# Side-chain replacements in a minibinder against SH0499

The target is the putative acetyltransferase SH0499 from Staphylococcus haemolyticus.

Target sequence: MTEKEKMLAHQWYDANFDKDLETERVRAKDLCFDFNQTRPSDDSRRQAILTELFGYTLENVAINSPFDTDYGWNVKLGKNVFVNSNCYFMDGGGITIGNDVFIGPSCGFYTAHHPLTPKERNAGLELAQPITIGNNIWFGGNVVVTPGVTIGDGSVIAAGSVVTKDVPPNSLVAGVPAKVIREINENDAPKN

Starting minibinder sequence: SDDDEEDEADNAAIEAMTAEFLQQADQYGQWRLRQQANGNDKDFDAEEFFEIYNEMADLLAEYRETGDPAILDQLLALMQQLFALM

Backbone model:
């Protein structure tokens, strides 16, 4: 198996010294650099760069600069997604985001772990596991999502949280590590 | 549980989250208006989106004046309605 095939199969792989993966990361970083240097008012160029980076046409997606990702092609975005500035998508393990998702500034989605042992870590080994984000989700600023996490529909992730476990639907989570602090109830809305 | 002695800390977190959300939701709504003006987004109900946004802004101001915790529940529920329009 190639190192890319190992990564996509969620096995230990050589992330840091494999030339093919390095080339793909450099491609993505160059595209991110171009995107981050393009004026926000130049929508056509920004959309063209994102289309090349992700490999498909986005449907009502706003991404504020700066933006960073490792590959781009392993990010799947739904409709009506807002990604605020300074977000990082470490997409080696795959990042899937549904519809109607709002991501605050300075959020990081980290699909990869390093080994705990120095020998394996110094050999450049990583293990990548997918992050799955549902629909109708809001992330406050400075949120960290760790490898393998699934976040259920309708949930709210408070600013500054470190999400290390799956989040149920319709849940407000907060803290380090994040815990459910409240269920979100539609019946609490004001009645006119 | 919801009856923790730390309810004031949770309430402060919800207030801060709501204020941050409103600032970012304004940026998002203005972006959607520009897409709609360019003919790229016919499904965005800007009038309803900003009506709910303004109701949330008013409720946040009322919470800051009164401290009534029931307003925080209303804000979270309106946030969900605003998501449905995003």
């Amino acid at each position: 198996m190639t190192e890319k095939e190992k990564m996509l199969a969620h096995q230990w792989y050589d992330a840091n010294f494999d030339k093919d993966l390095e080339t793909e990361r450099v491609r993505a970083k160059d595209l991110c650099f171009d995107f981050n240097q393009t004026r926000p008012s130049d929508d056509s160029r920004r959309q063209a760069i994102l289309t090349e980076l992700f490999g498909y046409t986005l449907e009502n997606v706003a991404i504020n600069s700066p933006f960073d990702t490792d590959y781009g092609w392993n990010v799947k975005l739904g409709k009506n997604v807002f990604v605020n500035s300074n977000c990082y998508f470490m997409d080696g393990g795959g990042i899937t985001i549904g519809n109607d998702v709002f991501i605050g500034p300075s959020c990081g989605f980290y699909t990869a772990h390093h080994p705990l042992t120095p020998k394996e870590r110094n050999a450049g080994l990583e293990l990548a596991q997918p992050i799955t984000i549902g629909n109708n989700i809001w992330f406050g600023g400075n949120v960290v999502v760790t490898p393998g996490v699934t976040i259920g529909d309708g949930s709210v992730i408070a600013a500054g949280s470190v999400v290390t476990k799956d989040v149920p639907p319709n849940s407000l989570v907060a803290g380090v590590p994040a815990k459910v602090i409240r269920e979100i109830n539609e019946n609490d809305a004001p009645k006119n | 549980s919801d009856d923790d002695e730390e309810d004031e800390a949770d309430n402060a977190a919800i207030e801060a989250m709501t204020a941050e959300f409103l600032q970012q939701a304004d940026q998002y709504g203005q972006w959607r208006l520009r897409q709609q003006a360019n003919g790229n987004d016919k499904d965005f109900d800007a009038e309803e989106f900003f009506e709910i946004y303004n109701e949330m802004a008013d409720l946040l101001a009322e919470y800051r004046e009164t401290g009534d915790p029931a307003i925080l529940d209303q804000l979270l529920a309106l946030m969900q309605q605003l998501f449905a329009l995003m």

All structures and outcomes below come from computational prediction and assessment of the interface, and none is measured.

## Helix 1 and the helix 3 salt bridge

Predicted affinity after F21H and D73A stands below that of the starting design, which serves as the reference. Binder Phe21 originally rests against target Trp138, while Asp73 on helix 3 forms a salt bridge with target Arg182. The variant cannot be placed reliably on the target. A more polar ring or the missing charge could be responsible, but the trial does not separate them.

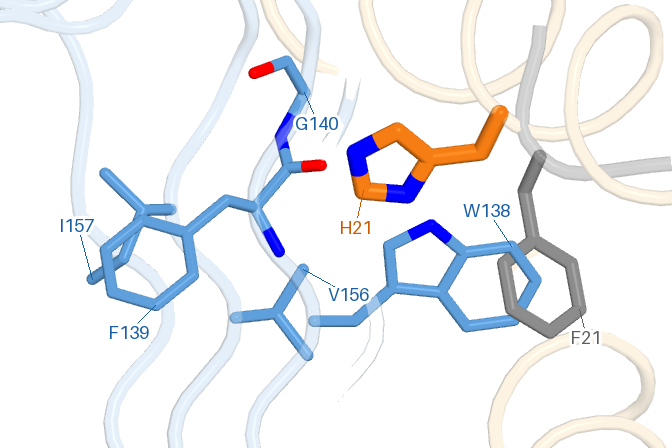
F21H near target Trp138 and Val156, with the old side chain gray, the new one orange and target residues blue. Dashes in these pictures mark polar contacts in a single prediction; the text counts only contacts that most of the models share.

Q24L yields a binder predicted to grip the target less firmly than the reference. Gln24 on helix 1 hydrogen-bonds to target Asn84 and lies against target Phe102. A leucine side chain cannot form that bond, but with no dependable model of the new complex, the cause of the decline remains open.

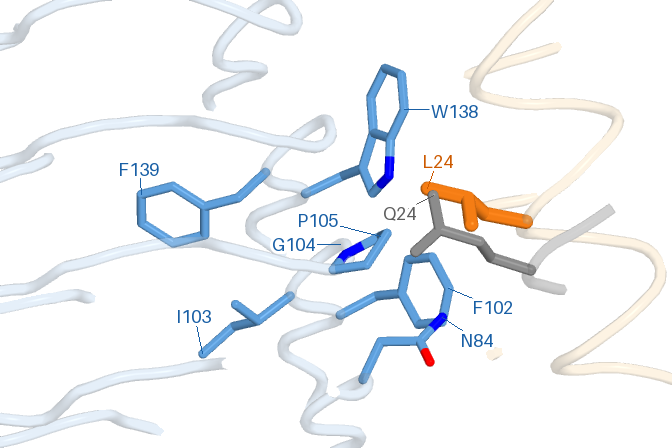
Q24L beside target Asn84, Phe102 and Trp138.

Introducing Q24W leaves predicted affinity about the same, and the reference keeps Gln24. Tryptophan trades the hydrogen bond and the contact with target Phe102 for packing against target Phe82, Asn84 and Pro105, while binder Phe21 now reaches Phe102. The hydrogen bond thus appears dispensable, perhaps because the broad ring offers enough surface in exchange.

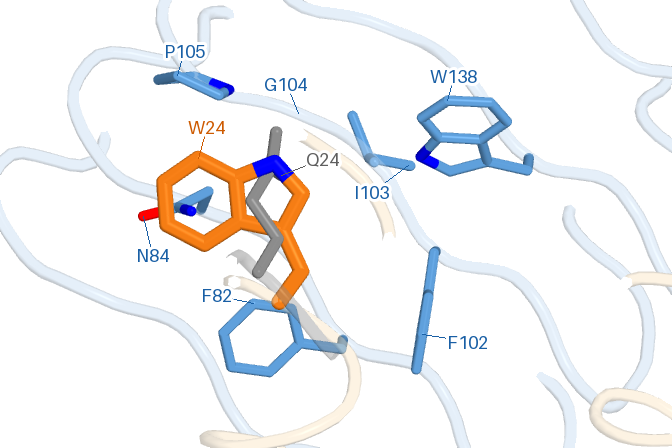
Q24W among target Phe82, Asn84, Phe102 and Pro105.

Once Q24Y and D73K are introduced, the modelled interaction weakens. The pair removes the glutamine that bonds to target Asn84 and reverses the charge facing target Arg182. No trustworthy bound arrangement emerges, so neither replacement can be singled out.

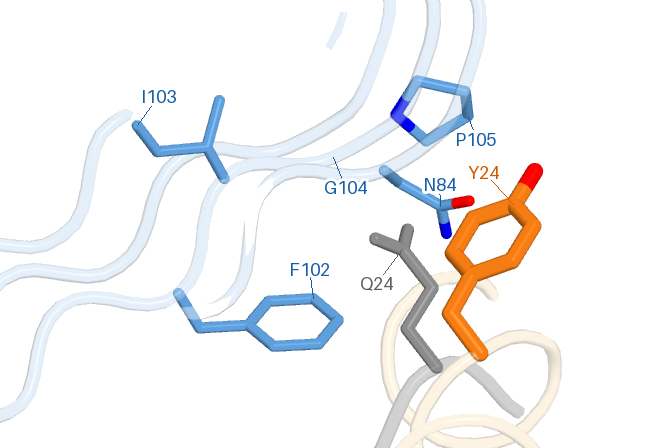
Q24Y near target Asn84, Phe102 and Pro105.

When E20S and Q35N are introduced into helix 1, predicted binding declines. Binder Glu20 lies over target Gly140 and hydrogen-bonds to the backbone of Gly141, whereas binder Gln35 only grazes target Asp43. Both new side chains are shorter and may fall short of these partners, although their positions are too uncertain to confirm this.

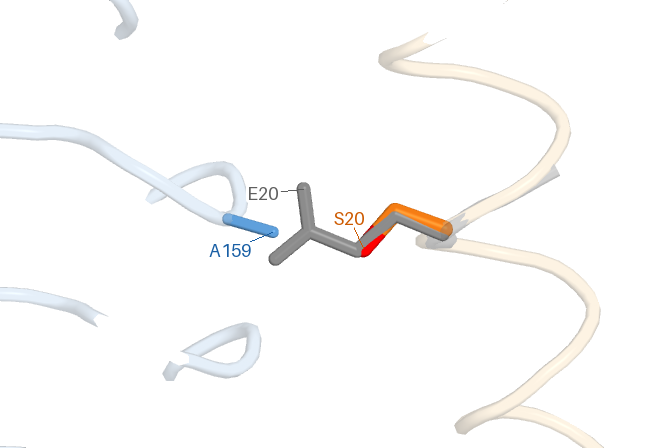
E20S near target Ala159, with the old binder superimposed on the new pose.

Computed affinity after M17Y and W31F falls below that of the reference. Binder Met17 occupies a hydrophobic patch formed by target Trp138, Val156, Ala158 and Leu172, and binder Trp31 meets target Ala62. A rigid tyrosine may fit the patch less well than flexible methionine, but the variant has no reliable pose, and the smaller ring at position 31 could also contribute.

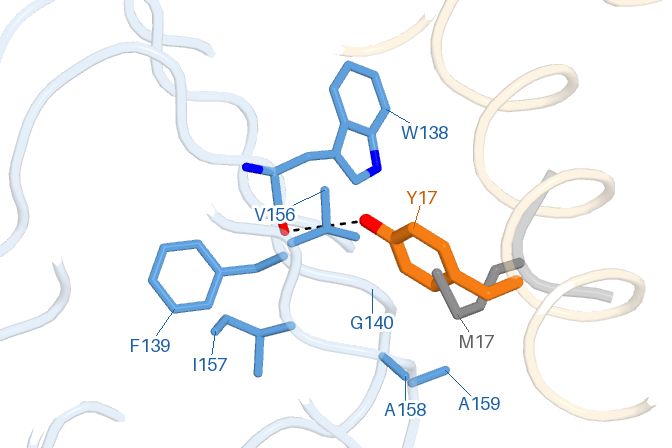
M17Y beside target Trp138, Val156 and Ala158.

Q27M with Y28F yields a binder expected to hold the target about as firmly as the reference, and neither is kept. Binder Gln27 brushes target Asn64 and Asn84, while Met27 finds no lasting partner. The ring at position 28 retains target Phe102 but leaves Phe82. Binder Gln24 and Trp31 also lose contacts, possibly offset by gains such as a salt bridge from binder Asp10 to target Lys179.

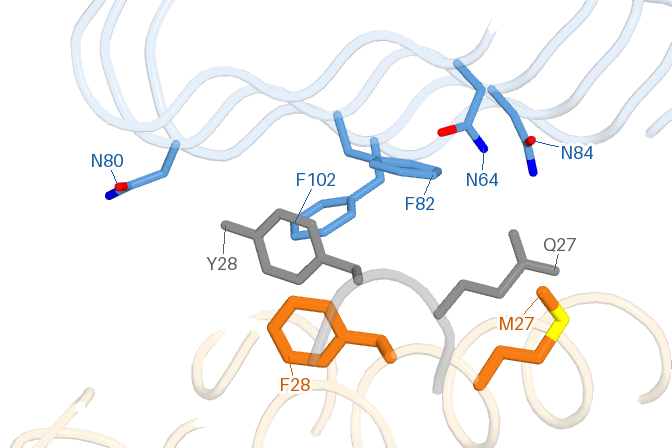
Q27M and Y28F with target Asn64, Phe82, Asn84 and Phe102.

## The amino terminus and the middle of helix 3

Introducing D2V leaves computed affinity essentially unchanged, so the reference stands. At this tip of helix 1, neither aspartate nor valine engages the target consistently. Contacts around binder Met17 and Phe21 rearrange without evident net effect.

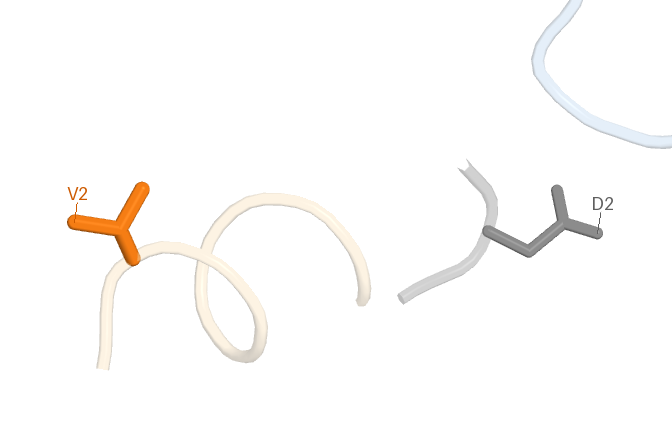
D2V, with the old binder overlaid on the new pose and no target residue near enough to draw.

Once A77D and Q80A are introduced, the predicted interaction persists at about the same strength, and the pair is set aside. Binder Ala77 sits against target Asp188 and Ala189, whereas Asp77 only skims Asn187. Binder Gln80 bonds to the backbone of target Gly154 and contacts Ile184, and alanine does neither. The binder shifts on the target, and new contacts, including a hydrogen bond from its Gln27 to target Asn84, may compensate.

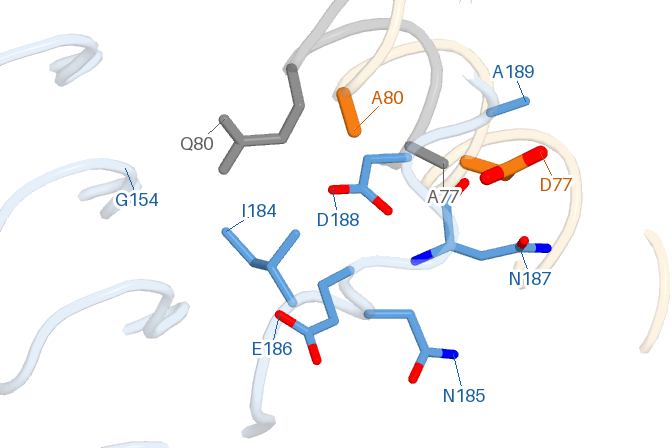
A77D and Q80A near target Gly154, Ile184, Asn187 and Asp188.

## The hydrophobic patch facing helix 1

When M17V is introduced, predicted binding improves slightly, and this variant becomes the reference. Valine keeps methionine's contacts with target Ala158 and Leu172 but gives up Trp138 and Val156 in this model. Elsewhere, binder Trp31 gains target Phe82 and binder Leu76 gains target Arg182. A compact hydrophobic side chain seems sufficient here and may let the helices settle a little more favorably.

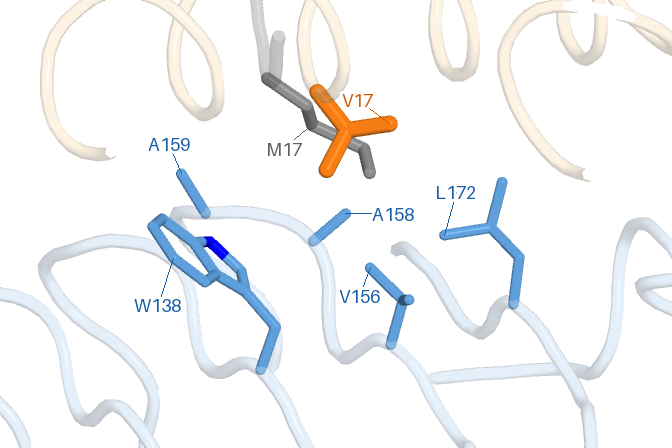
M17V among target Trp138, Val156, Ala158 and Leu172.

## Helix 3 at the target's carboxyl end

Predicted affinity after L78Y stands roughly level with that of the reference, which retains Leu78. Both side chains lean on target Pro190, so the larger ring finds no additional partner.

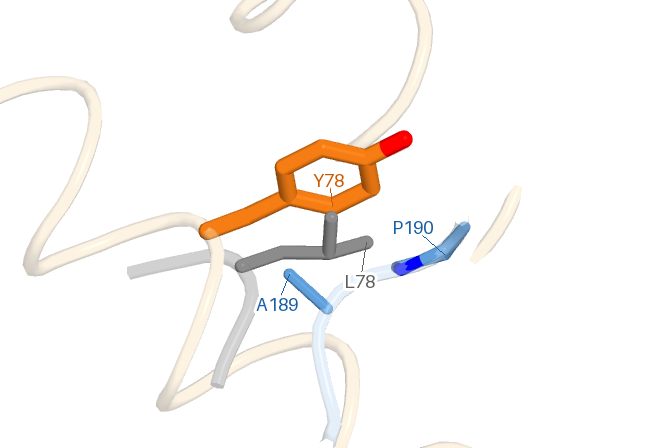
L78Y beside target Ala189 and Pro190.

Q74Y yields a binder modelled to grip about as firmly as the reference, and it is not carried forward. Tyrosine preserves glutamine's contact with target Pro190 and adds Asp188. Aromatic rings often stack well on proline, but extra surface against this end of the target appears to bring little.

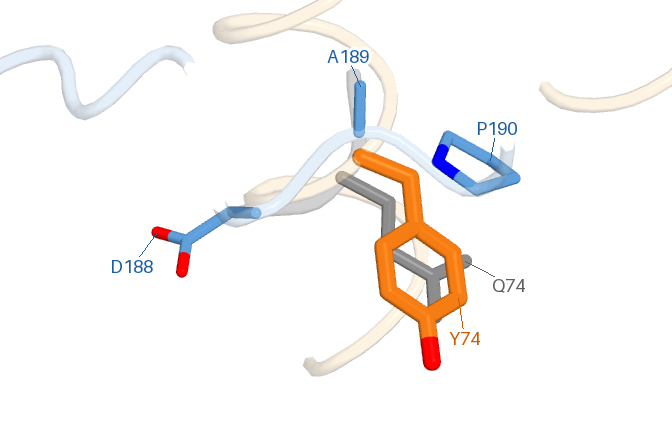
Q74Y beside target Asp188, Ala189 and Pro190.

## Helix 2 and the outer turns of helices 1 and 3

Introducing E51A and F83M increases predicted affinity, and both enter the reference. Position 51 on helix 2 has no stable target contact before or after. On helix 3, Met83 keeps phenylalanine's contacts with target Asn136, Ile137 and Trp138 but releases Val156, and the backbone of binder Ala84 gains a hydrogen bond to Asn136. The flexible chain may let the helix end approach more closely, though an indirect contribution from E51A cannot be excluded.

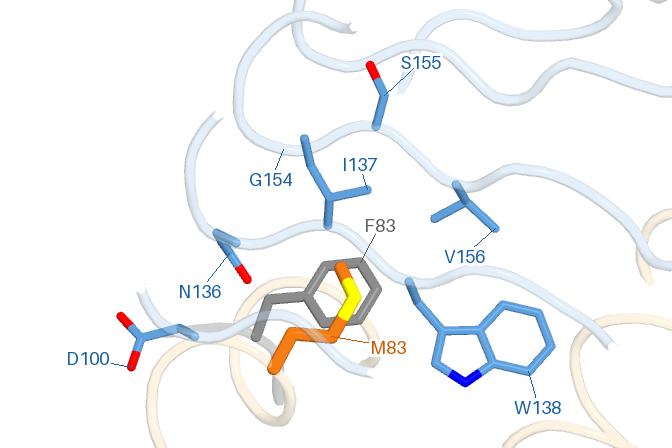
F83M near target Asn136, Ile137, Trp138 and Val156.

Once A13L and N38K are introduced, the computed interaction strengthens, and the pair is carried forward. Binder Ala13 scarcely reaches target Ile181, whereas leucine nestles against both Ile181 and Ala174. At the other end of helix 1, Lys38 makes marginal contact with target Asp43, where asparagine has no regular partner. Added hydrophobic burial and charge attraction are both plausible causes.

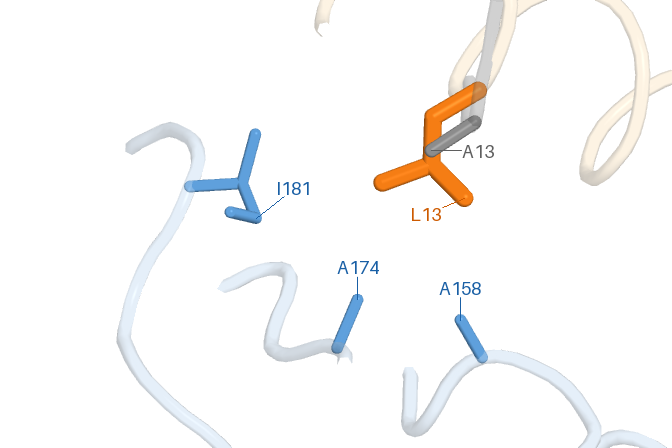
A13L with target Ala158, Ala174 and Ile181.

## The target-facing sides of helices 1 and 3

When Q24M and W31F are introduced, predicted binding holds about steady, and the reference is unchanged. Binder position 24 moves from target Phe102 to Trp138. Binder Trp31 spans target Asn60, Val61, Ala62 and Phe82, but phenylalanine holds none of them consistently. Gains elsewhere, including a hydrogen bond from binder Asn11 to target Arg182, may balance the loss.

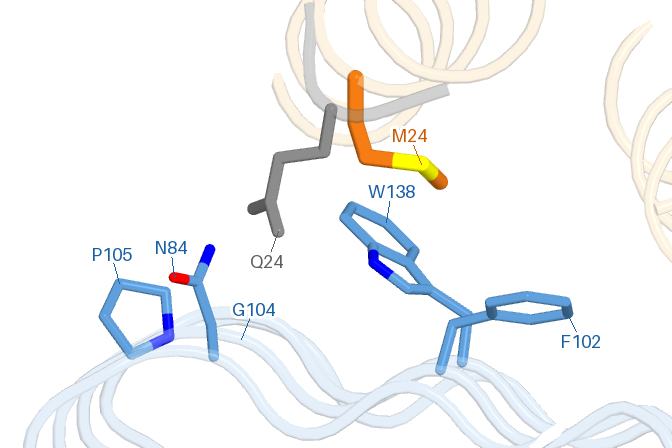
Q24M near target Asn84, Phe102 and Trp138.

Predicted affinity after Q27L and L76Y stands far below that of the reference. Binder Gln27 lightly touches target Asn64, Phe82 and Asn84, while binder Leu76 fits against target Arg182 and Ile184. Tyrosine may be too bulky for that space, or leucine may suit the asparagines poorly. The variant gives no credible bound structure with which to test either idea.

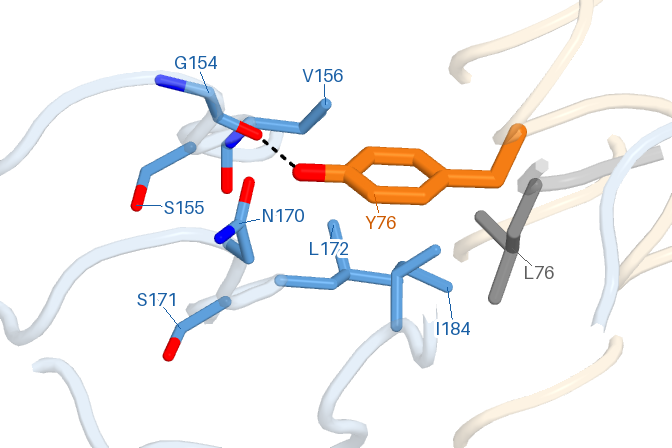
L76Y near target Val156, Asn170, Leu172 and Ile184.

K38R with Q80Y yields a binder predicted to hold the target less firmly than the reference. Binder Arg38 turns lysine's glancing contact with target Asp43 into a salt bridge. Binder Tyr80 keeps the bond to target Gly154 and the contact with Ile184, and adds Val156, but loses the hydrogen bonds that Gln80 makes to target Asn136 and Asn170. That polar network may be worth more than the gains, although the replacements are not tested separately.

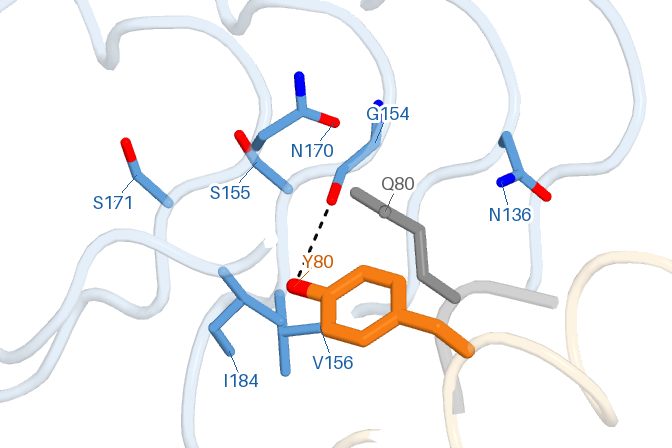
Q80Y among target Asn136, Gly154, Val156, Asn170 and Ile184.

## The rim around helices 2 and 3

Introducing E55Q and A84G increases computed affinity, giving a new reference. On helix 2, Glu55 lies at the fringe of target Pro190 and Asn192, and Gln55 only brushes Pro190. Binder Gly84 loses alanine's backbone hydrogen bond to target Asn136 and just grazes that residue and Asp100. Meanwhile, binder Met83 moves from target Asn136 and Ile137 to Val101 and Phe102. Glycine's flexibility may permit this more hydrophobic seating, and removing a negative charge near the target's acidic tail may also help.

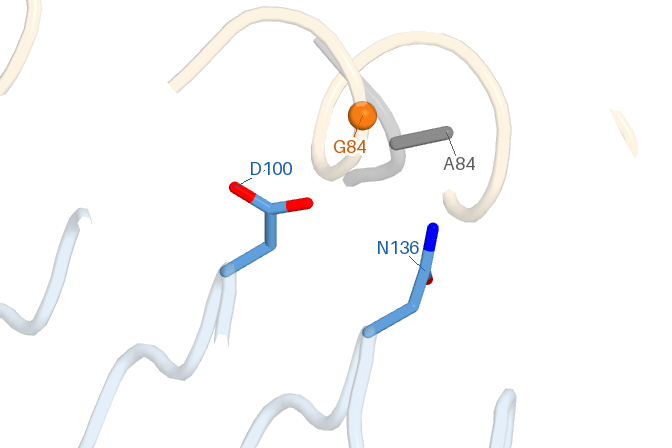
A84G beside target Asp100 and Asn136.

Once D73K is introduced alone, the modelled interaction remains much the same, and the reference keeps Asp73. Aspartate pairs with target Arg182 but also lies near the like charge of target Asp188. Lysine removes both the attraction and the repulsion while still touching Asp188, and binder Asp7 and Asp10 take up salt bridges with Arg182. This suggests that Q24Y matters more in the earlier pairing with D73K, though the backgrounds differ.

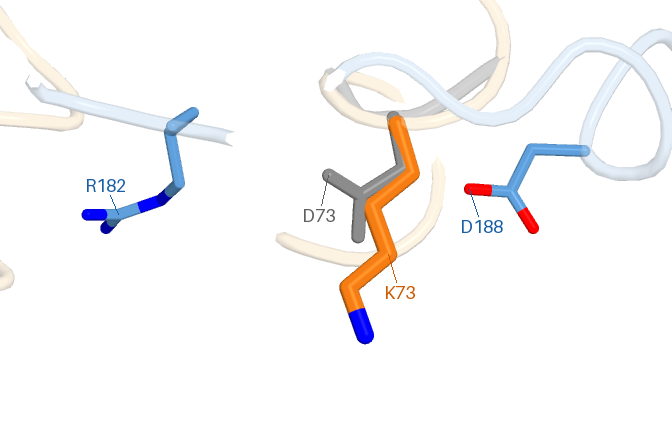
D73K with target Arg182 and Asp188.

## The complete interface

The best design carries A13L, M17V, N38K, E51A, E55Q, F83M and A84G. Its interface is modelled with confidence, and its predicted binding is far better than that of the start.

Final sequence: SDDDEEDEADNALIEAVTAEFLQQADQYGQWRLRQQAKGNDKDFDAEEFFAIYNQMADLLAEYRETGDPAILDQLLALMQQLMGLM

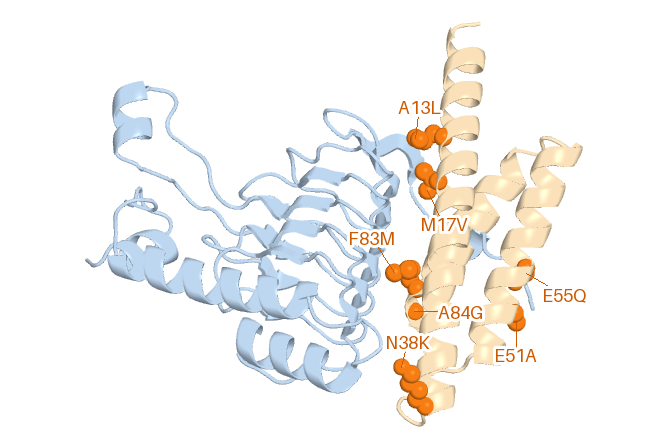
The final complex, with the target pale blue, the binder pale orange and side chains that differ from the start as orange spheres.

Along binder helix 1, the predictions favor a hydrophobic stripe: leucine at 13 against target Ala174 and Ile181, compact valine at 17 against target Ala158 and Leu172, and phenylalanine at 21 against target Trp138, which Val17 also reaches in the final model. Binder Glu20 bonds to the target backbone, Tyr28 meets target Phe82 and Phe102, and Lys38 forms a salt bridge with target Asp43 in the final complex.

On helix 3, they favor leucine at 76 against target Arg182 and Ile184, glutamine at 80 bonding to target Asn136, Gly154 and Asn170, and flexible methionine at 83, followed by glycine, against target Val101, Phe102 and Trp138. Several of these preferences rest on paired replacements, and Gln80 can be lost without clear cost when the pose shifts.

Binder positions 2, 73, 74 and 78 tolerate the single replacements tried but gain nothing, as does position 24 with tryptophan. The predictions argue against leucine at 24 and, on paired evidence only, against histidine at 21, serine at 20, and tyrosine at 17, 24 or 80. The combination they disfavor most is tyrosine at 76 with leucine at 27.